Editing an antibody Fv against a Desulfurella protein

The target is the dinitrogenase iron-molybdenum cofactor biosynthesis domain-containing protein from Desulfurella.

Target sequence: MKIAIPVKDNSLEIFPRTGQAPYFAIFNDSKFSHLVKNTIEEHDEENASIDHVEFHRKQVEALGDIDAVLVLKIGKHIKQALEEKNIQIIEFPNSDYKNAKELIENYNNKK

Starting antibody, numbered sequentially along each chain: VH: EVQLQQSGAELVKPGASVKLSCTASGFKFLFYQMHWVKQRPEKGLEWIGRILTIINLIKYDPKFQDKATITADTSSNTAYLQLSSLTSEDTAVYYCAGSNSVSLKYWGQGTTLTVSS VL: DIQMTQSPASLSASVGETVTITCRASGNIGDNVAWYQQKQGKSPQLLVYNADKLADGVPSRFSGSGSGTQYSLKINSLQPEDFGSYYCQHTLDYPYTFGGGTKLEIK

Modelled complex:
């Protein structure tokens, strides 16, 4: 099971805007594997002259063969790109877990 | 098509425990959040807690922390709600609800729990 | 924890009328609001998510609106099948609490 989580950098701090994340942390069977850098330049989601879905298709292609993304929030264009690849999208807004490794490795949840 | 099938009505005595079940079909259970909701007679809806099944992450409303235990079995696509130390205040209909997000798209039919001496 | 204050608690209306149900959050929840309909003896059904997005299969006479702390569900041209109870829920962070509900009855 391969899960991608949008993160700020190699600290694995969860990044709240999935499509704007600098990196995705890839977890394989609940263990951190590697980072995927999101090197596509910043763009304005409101700029109608940019093909926003194609921009995000390239981001999704770079993730490789993943099963799901686990995110705080997700915009419609990257959501469409993920759905085209049959990648499952799990939206989990919360204030308790700020680190992707801490979130994934917590199998026995505190009440 | 997604369906959530809940276990049947329960009549139990005060002080006992009960385990309610919710079996999912027609969606990828592993990628969904399973929520539990209490509704007392002529009362509103109360959120109990949820399990994020892919990572087994469980969260409760603090007022249910010592009453409820939520678990899931991914091999049977079943979520469970265990209620302990039952009192008359636990008499209610209990719903499971599921979604890939926090807005509750799919609901079970409800399980009536009656706690009676 | 965010509290959702829903009003009115009960409402009588006739078929064909337009009604509005409101929810107030104790803090800013953005667009993180869902609305549910529960007909008597039935499970709740999702009507609206993200404050103003209609769930699949929900008639267009339903609409959600609001931002910040103030949210509304509007039902235009009430139909006989619309009578029942309505609940808001915030979806910002756990616990995802519900409003107290509004019972919509036929006049």
């Amino acid at each position: 099971m391969k899960i991608a989580i949008p993160v700020k950098d190699n600290s694995l701090e969860i990044f709240p805007r999935t499509g704007q994340a600098p990196y995705f942390a890839i977890f394989n069977d609940s263990k951190f594997s590697h980072l995927v850098k999101n090197t596509i330049e910043e763009h304005d989601e409101e700029n109608a002259s940019i093909d926003h879905v194609e921009f995000h298709r390239k981001q999704v292609e770079a993730l490789g063969d993943i099963d799901a993304v686990l995110v705080l929030k997700i915009g419609k264009h990257i959501k469409q790109a993920l759905e085209e690849k049959n990648i499952q999208i799990i939206e989990f807004p919360n204030s308790d877990y700020k680190n992707a490794k801490e979130l994934i490795e917590n199998y026995n949840n505190k009440k | 098509e997604v369906q959530l099938q809940q276990s049947g009505a329960e009549l139990v005595k005060p002080g006992a425990s009960v385990k309610l079940s919710c079996t999912a079909s027609g969606f990828k259970f592993l990628f969904y959040q399973m929520h539990w909701v209490k509704q007392r007679p002529e009362k509103g809806l109360e959120w109990i807690g949820r399990i994020l099944t892919i990572i087994n992450l469980i969260k409760y409303d603090p007022k249910f922390q010592d009453k409820a235990t939520i678990t899931a079995d991914t091999s049977s696509n079943t979520a469970y709600l265990q209620l302990s130390s039952l009192t008359s205040e636990d008499t209610a209909v209990y719903y499971c609800a599921g979604s890939n997000s926090v807005s509750l798209k799919y609901w079970g039919q409800g399980t009536t729990l009656t706690v009676s001496s | 924890d965010i509290q959702m204050t829903q009003s009115p608690a009960s409402l009588s209306a006739s078929v064909g009328e337009t009604v509005t149900i409101t929810c107030r959050a104790s803090g800013n929840i953005g667009d993180n609001v869902a609305w549910y309909q529960q007909k008597q003896g039935k499970s709740p059904q999702l009507l609206v998510y993200n404050a103003d997005k209609l769930a699949d299969g929900v008639p267009s006479r339903f609409s959600g609106s609001g931002s910040g702390t103030q949210y509304s569900l509007k039902i235009n041209s009430l139909q006989p099948e619309d009578f029942g109870s309505y609940y808001c829920q915030h979806t910002l962070d756990y616990p995802y609490t519900f409003g107290g509900g509004t019972k919509l009855e036929i006049k």

All structures and binding effects here are predictions, not measurements, and may be mistaken.

Trial 1. How do heavy I55E, light T91F and light D93I compare with the start, the first parent sequence?

Result: The variant ranks far lower, with no reliably modelled complex. Heavy Ile55 normally rests against Leu103 in a target helix, a greasy spot that probably disfavors a charge. Light D93I also removes a side chain that hydrogen-bonds to target Ser95, so the blame may be shared.

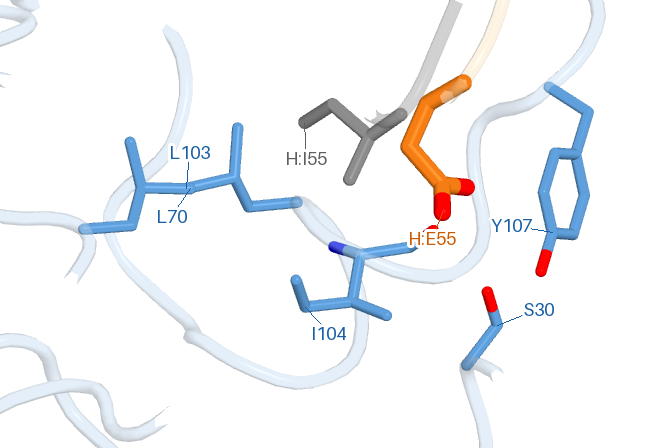
Heavy I55E overlaid on the parent pose near target Leu103, with the old side chain gray, the new orange and target residues blue. The close-ups each come from a single predicted structure, whose polar contacts are dashed; the text follows the consensus of the predictions, so the two can differ.

Trial 2. What happens with heavy I54R and light Y94R?

Result: They score far below the parent sequence, and the antibody's placement is uncertain. Light Arg94 could in principle pair with target Asp96, but heavy Ile54 sits against target Ile3 and Ile90, where burying arginine is likely costly.

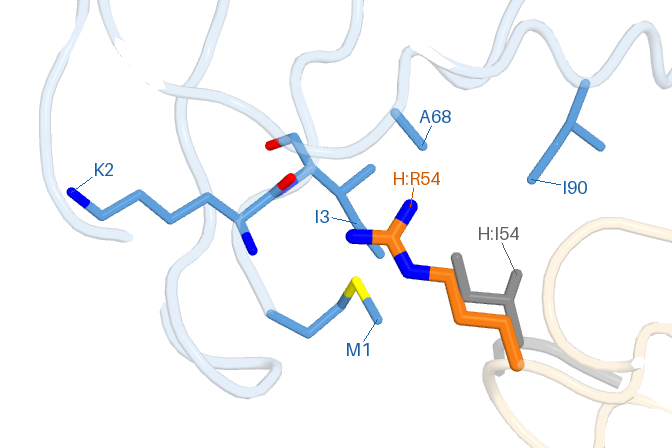
Heavy I54R overlaid on the parent pose near target Ile3 and Ile90.

Trial 3. Where do heavy S101K, light N32W and light Y94L rank?

Result: About level, so the parent sequence stays. Heavy Lys101 forms a salt bridge with target Glu91 but approaches target Lys79, which may offset it. Light Trp32 gains contact with target Lys73 and Pro93, while light Leu94 touches target Asp96 without tyrosine's hydrogen bond.

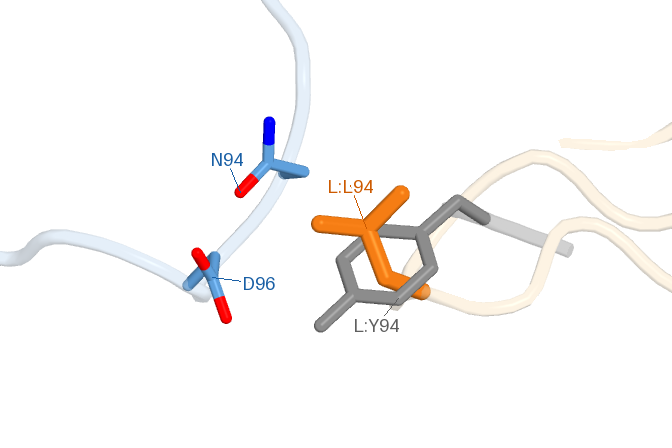
Light Y94L beside target Asn94 and Asp96.

Trial 4. What about heavy K28N and F31I with light D93N and Y96M?

Result: The ranking hardly moves, and nothing is kept. Heavy Ile31 retains target Gln88 and Ile90 but misses Met1 and Ala68, which phenylalanine reaches. The light chain trades hydrogen bonds to target Pro93, Ser95 and Asp96 for others to Lys73 and Asn94, perhaps compensating.

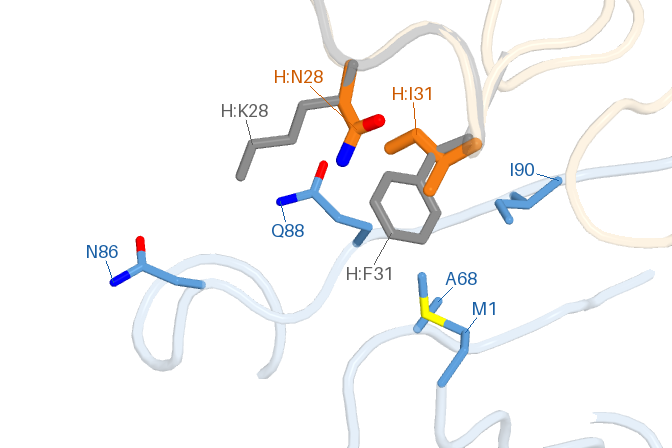
Heavy F31I and K28N near target Met1, Gln88 and Ile90.

Trial 5. How do heavy F31V and L57Y fare?

Result: This pair ranks lower. Heavy Val31 seems too short for the patch phenylalanine covers, and heavy Tyr57 keeps target Phe92 but exchanges Tyr97 and Asn109 for Tyr107. The antibody shifts, losing hydrogen bonds from heavy Gln33 and Asn100 to the backbone of target Glu91.

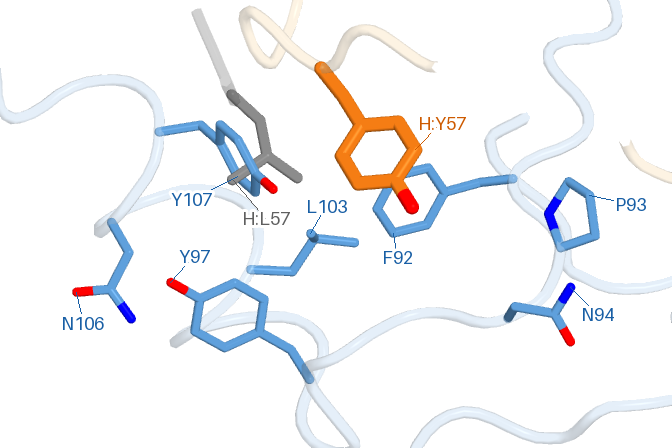
Heavy L57Y among target Phe92, Tyr97 and Tyr107.

Trial 6. What follows from heavy L30Y, F31E, I55G and N100S?

Result: A much lower rank, without a dependable structure. Heavy Glu31 brings charge to a largely nonpolar patch, and heavy Gly55 has no side chain to offer target Leu103. Either could account for the drop.

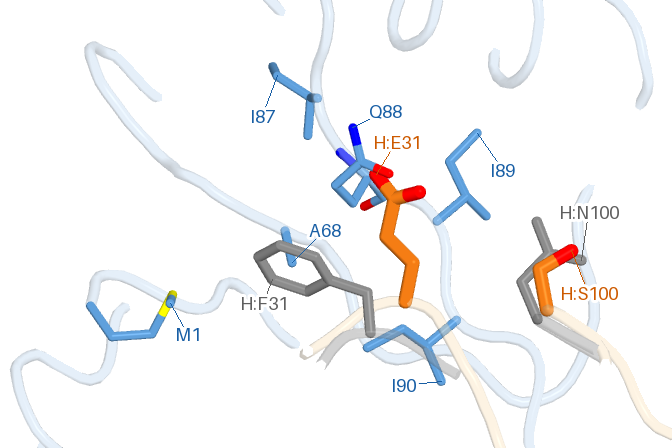
Heavy F31E and N100S overlaid on the parent pose near target Gln88 and Ile90.

Trial 7. How does the design respond to heavy I55W and light Y94E?

Result: It scores far below the parent sequence and finds no convincing pose. Tryptophan may be too bulky beside target Leu103, while light Glu94 would replace a hydrogen bond to target Asp96 with a repelling charge.

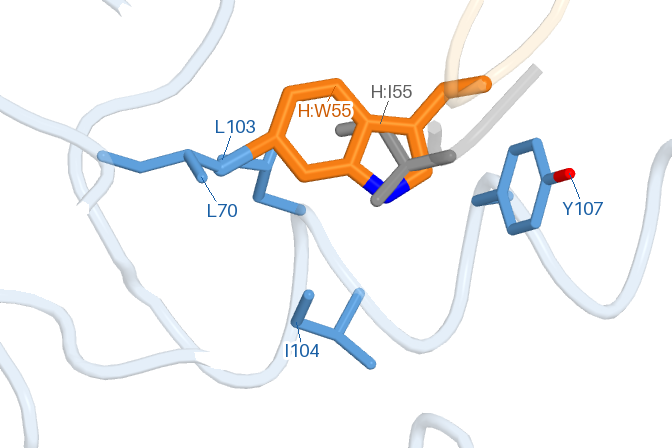
Heavy I55W near target Leu103, Ile104 and Tyr107.

Trial 8. What do heavy Q33I, I54L and I55F do alongside light Y94K?

Result: Together they rank far lower, leaving the new contacts unknown. Isoleucine cannot reproduce the side-chain hydrogen bond from heavy Gln33 to target Glu91, and a ring at heavy 55 may crowd the target helix. Neither explanation is tested alone.

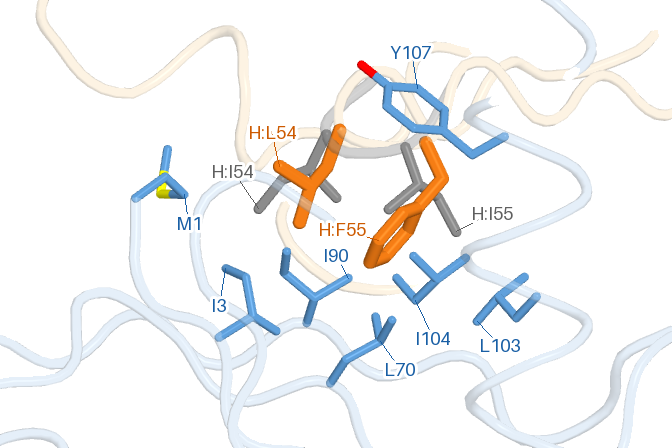
Heavy I55F and I54L near target Ile3, Ile90 and Leu103.

Trial 9. Where do heavy Q33H and light L92Y land?

Result: They score above the parent sequence, and both are carried forward. In the first heavy loop, His33 preserves the hydrogen bond to target Glu91's backbone and adds packing against target Ile90 and Phe92. A polar ring plausibly suits a strand offering both backbone partners and nonpolar side chains. Light Tyr92, like the leucine before it, only grazes the target, and light Tyr94 loses its bond to target Asp96. The contacts point toward histidine without isolating it.

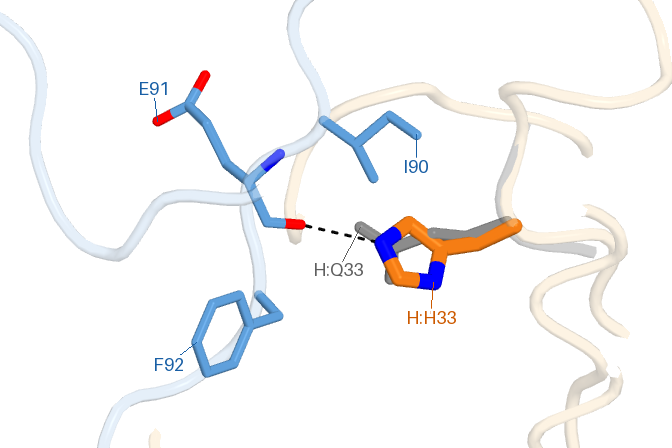
Heavy Q33H beside target Ile90, Glu91 and Phe92.

Trial 10. What comes of heavy I54Y, L57M and I58N?

Result: The variant falls far below the new parent sequence. Heavy Tyr54 and His33 both lose target Ile90, and heavy Met57 leaves target Phe92 despite touching additional neighbors. Heavy Asn58 makes no lasting contact. Covering that strand may matter more than spreading contacts around it.

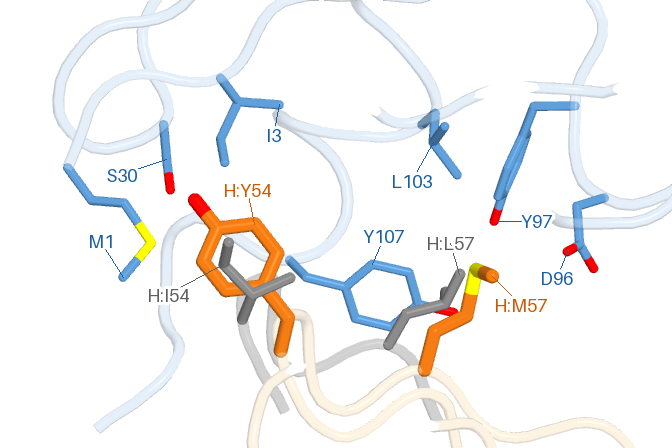
Heavy I54Y and L57M near target Ile3, Tyr97 and Leu103.

Trial 11. How do heavy I58Y, heavy V102L and light Y96F compare?

Result: They rank higher and join the parent sequence. In the third heavy loop, Leu102 keeps valine's contacts with target Phe92 and Pro93 and extends to Glu91, suggesting a fuller fit. Light Phe96 still lies against target Pro93, a contact needing no hydroxyl, while heavy Tyr58 merely brushes target Asn109, as isoleucine does.

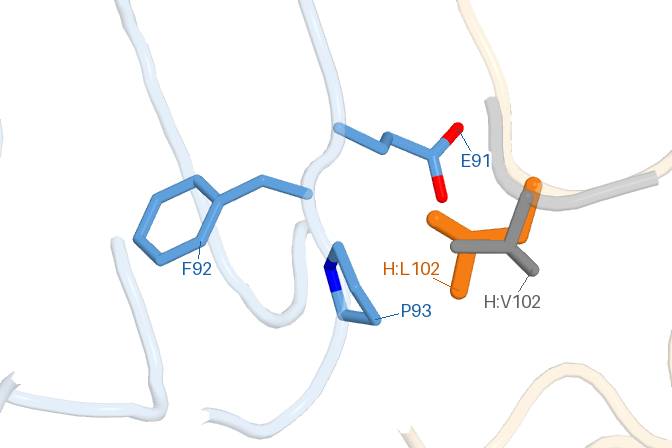
Heavy V102L beside target Glu91, Phe92 and Pro93.

Trial 12. What if heavy F31N accompanies light Y92H, Y94F and F96W?

Result: The design ranks much lower and cannot be placed reliably. Small, polar asparagine probably forfeits heavy Phe31's packing on target Met1, Ala68 and Ile90. The light edits also alter rings around target Pro93 and Asn94, which could contribute.

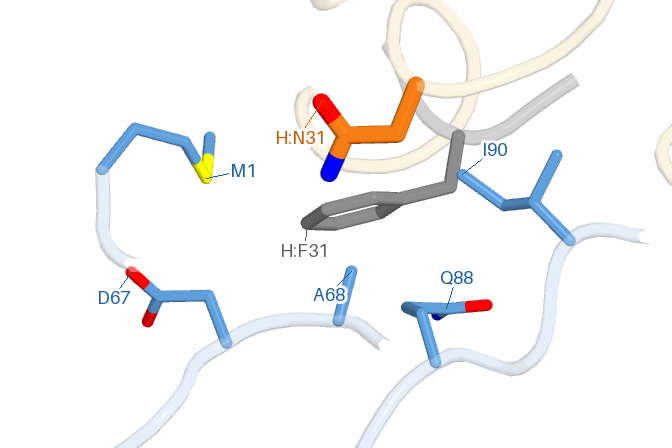
Heavy F31N near target Met1, Ala68 and Ile90.

Trial 13. What is the effect of heavy I54L and light F96P?

Result: Roughly a tie, and neither is kept. Heavy Leu54 holds target Met1 and Ile3 but releases Ile90, and light Pro96 loses target Pro93. Heavy His33, Leu52 and Leu57 pick up target Phe92, possibly balancing the losses.

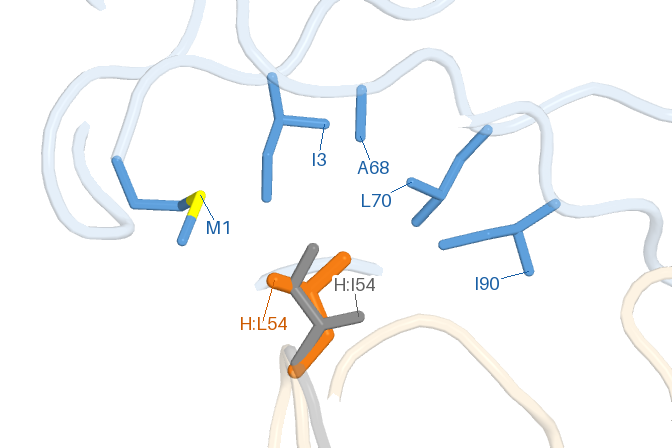
Heavy I54L near target Met1, Ile3 and Ile90.

Trial 14. How do heavy T53P and I54L fare with light N32Y and D93E?

Result: This set scores above the parent sequence and replaces it. Light Tyr32 reaches target Asn94 with a hydrogen bond that the shorter asparagine lacks. Light Glu93 loosens contact with target Asn94 but no longer puts negative charge close to target Asp96. Heavy Leu54 again holds target Met1 and Ile3. Heavy Pro53 has no stable contact, yet may stiffen the second heavy loop, where Asn56 and Tyr58 gain backbone hydrogen bonds to target Asn109.

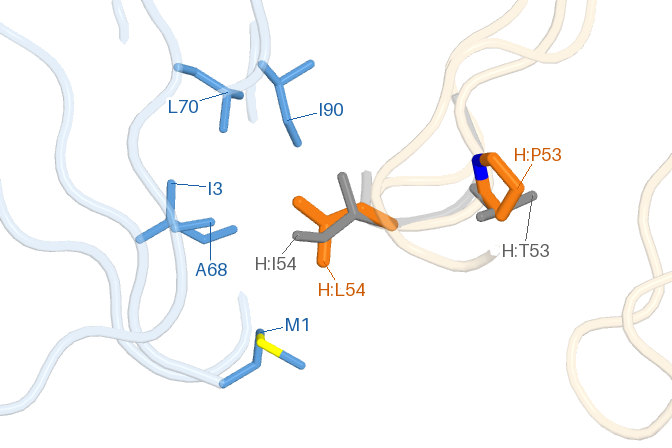
Heavy I54L and T53P near target Met1, Ile3 and Ile90.

Trial 15. What about heavy L52R and L57A?

Result: They rank far lower, with no trustworthy pose. Both leucines cover target Phe92, with heavy Leu52 also meeting target Ile90 and heavy Leu57 target Tyr97. Charging one and truncating the other likely dismantles this hydrophobic cluster.

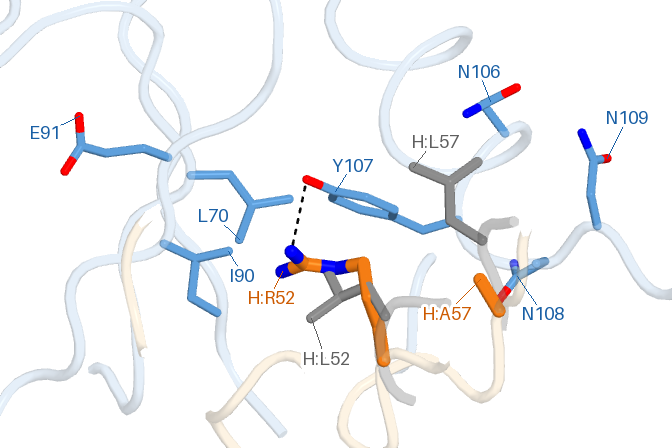
Heavy L52R and L57A near target Ile90 and Asn109.

Trial 16. Where do heavy K28N, R50A, N56T and L102Y rank?

Result: Lower than the parent sequence. Heavy Tyr102 keeps leucine's packing and adds hydrogen bonds to the backbone of target Leu72 and Phe92. However, heavy Thr56 loses the bond to target Asn109, and heavy Tyr58, Gln65 and Thr69 lose interactions with target Lys111. Those losses may outweigh the gains, while heavy 28 and 50 give up only glancing contacts.

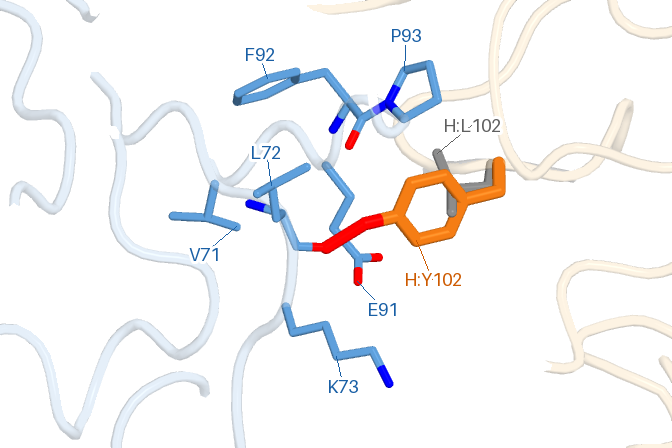
Heavy L102Y among target Leu72, Glu91, Phe92 and Pro93.

Trial 17. What happens with heavy F31I, Y58P and N100F?

Result: The variant scores far below the parent sequence, and its pose moves. Heavy Ile31 retains most of its packing, and heavy Phe100 keeps the backbone bond to target Glu91. Heavy Pro58, lacking both the aromatic ring and a backbone NH, loses tyrosine's hold on target Asn109 through Lys111, making it the likeliest cause.

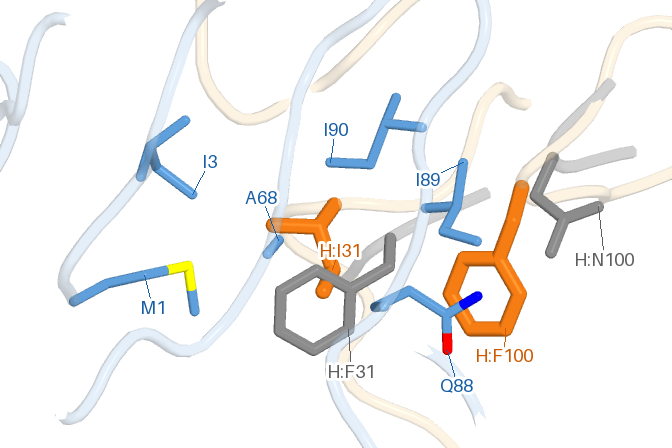
Heavy F31I and N100F near target Met1, Gln88 and Ile90.

The best design comes from trial 14 and ranks far higher than the start, with a confidently predicted interface. It carries heavy Q33H, T53P, I54L, I58Y and V102L, and light N32Y, L92Y, D93E and Y96F.

Final sequence: VH: EVQLQQSGAELVKPGASVKLSCTASGFKFLFYHMHWVKQRPEKGLEWIGRILPLINLYKYDPKFQDKATITADTSSNTAYLQLSSLTSEDTAVYYCAGSNSLSLKYWGQGTTLTVSS VL: DIQMTQSPASLSASVGETVTITCRASGNIGDYVAWYQQKQGKSPQLLVYNADKLADGVPSRFSGSGSGTQYSLKINSLQPEDFGSYYCQHTYEYPFTFGGGTKLEIK

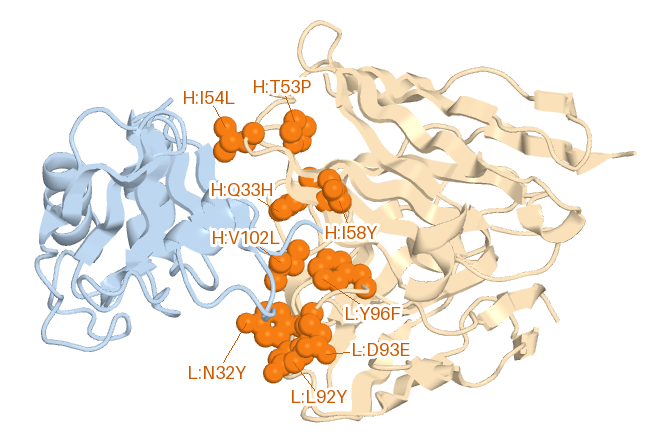
The final complex, with the target pale blue, the antibody pale orange and side chains changed from the start as orange spheres.

The predictions favor nonpolar cover over target Ile90, Phe92 and their neighbors: phenylalanine at heavy 31, leucines at heavy 52, 57 and 102, leucine or isoleucine at heavy 54, and isoleucine at heavy 55 against target Leu103. Heavy His33 and Asn100 supply hydrogen bonds to target Glu91's backbone. At the edges, heavy Asn56, Tyr58 and nearby framework residues hold the target's tail, while aromatic residues at light 32, 92, 94 and 96 surround target Pro93 and Asn94.

Because the edits come in groups, preferences at single positions remain inferences. The predictions disfavor designs with charge at heavy 31, 52, 54 or 55, large rings at heavy 54 or 55, lost bulk at heavy 55 or 57, or proline at heavy 58.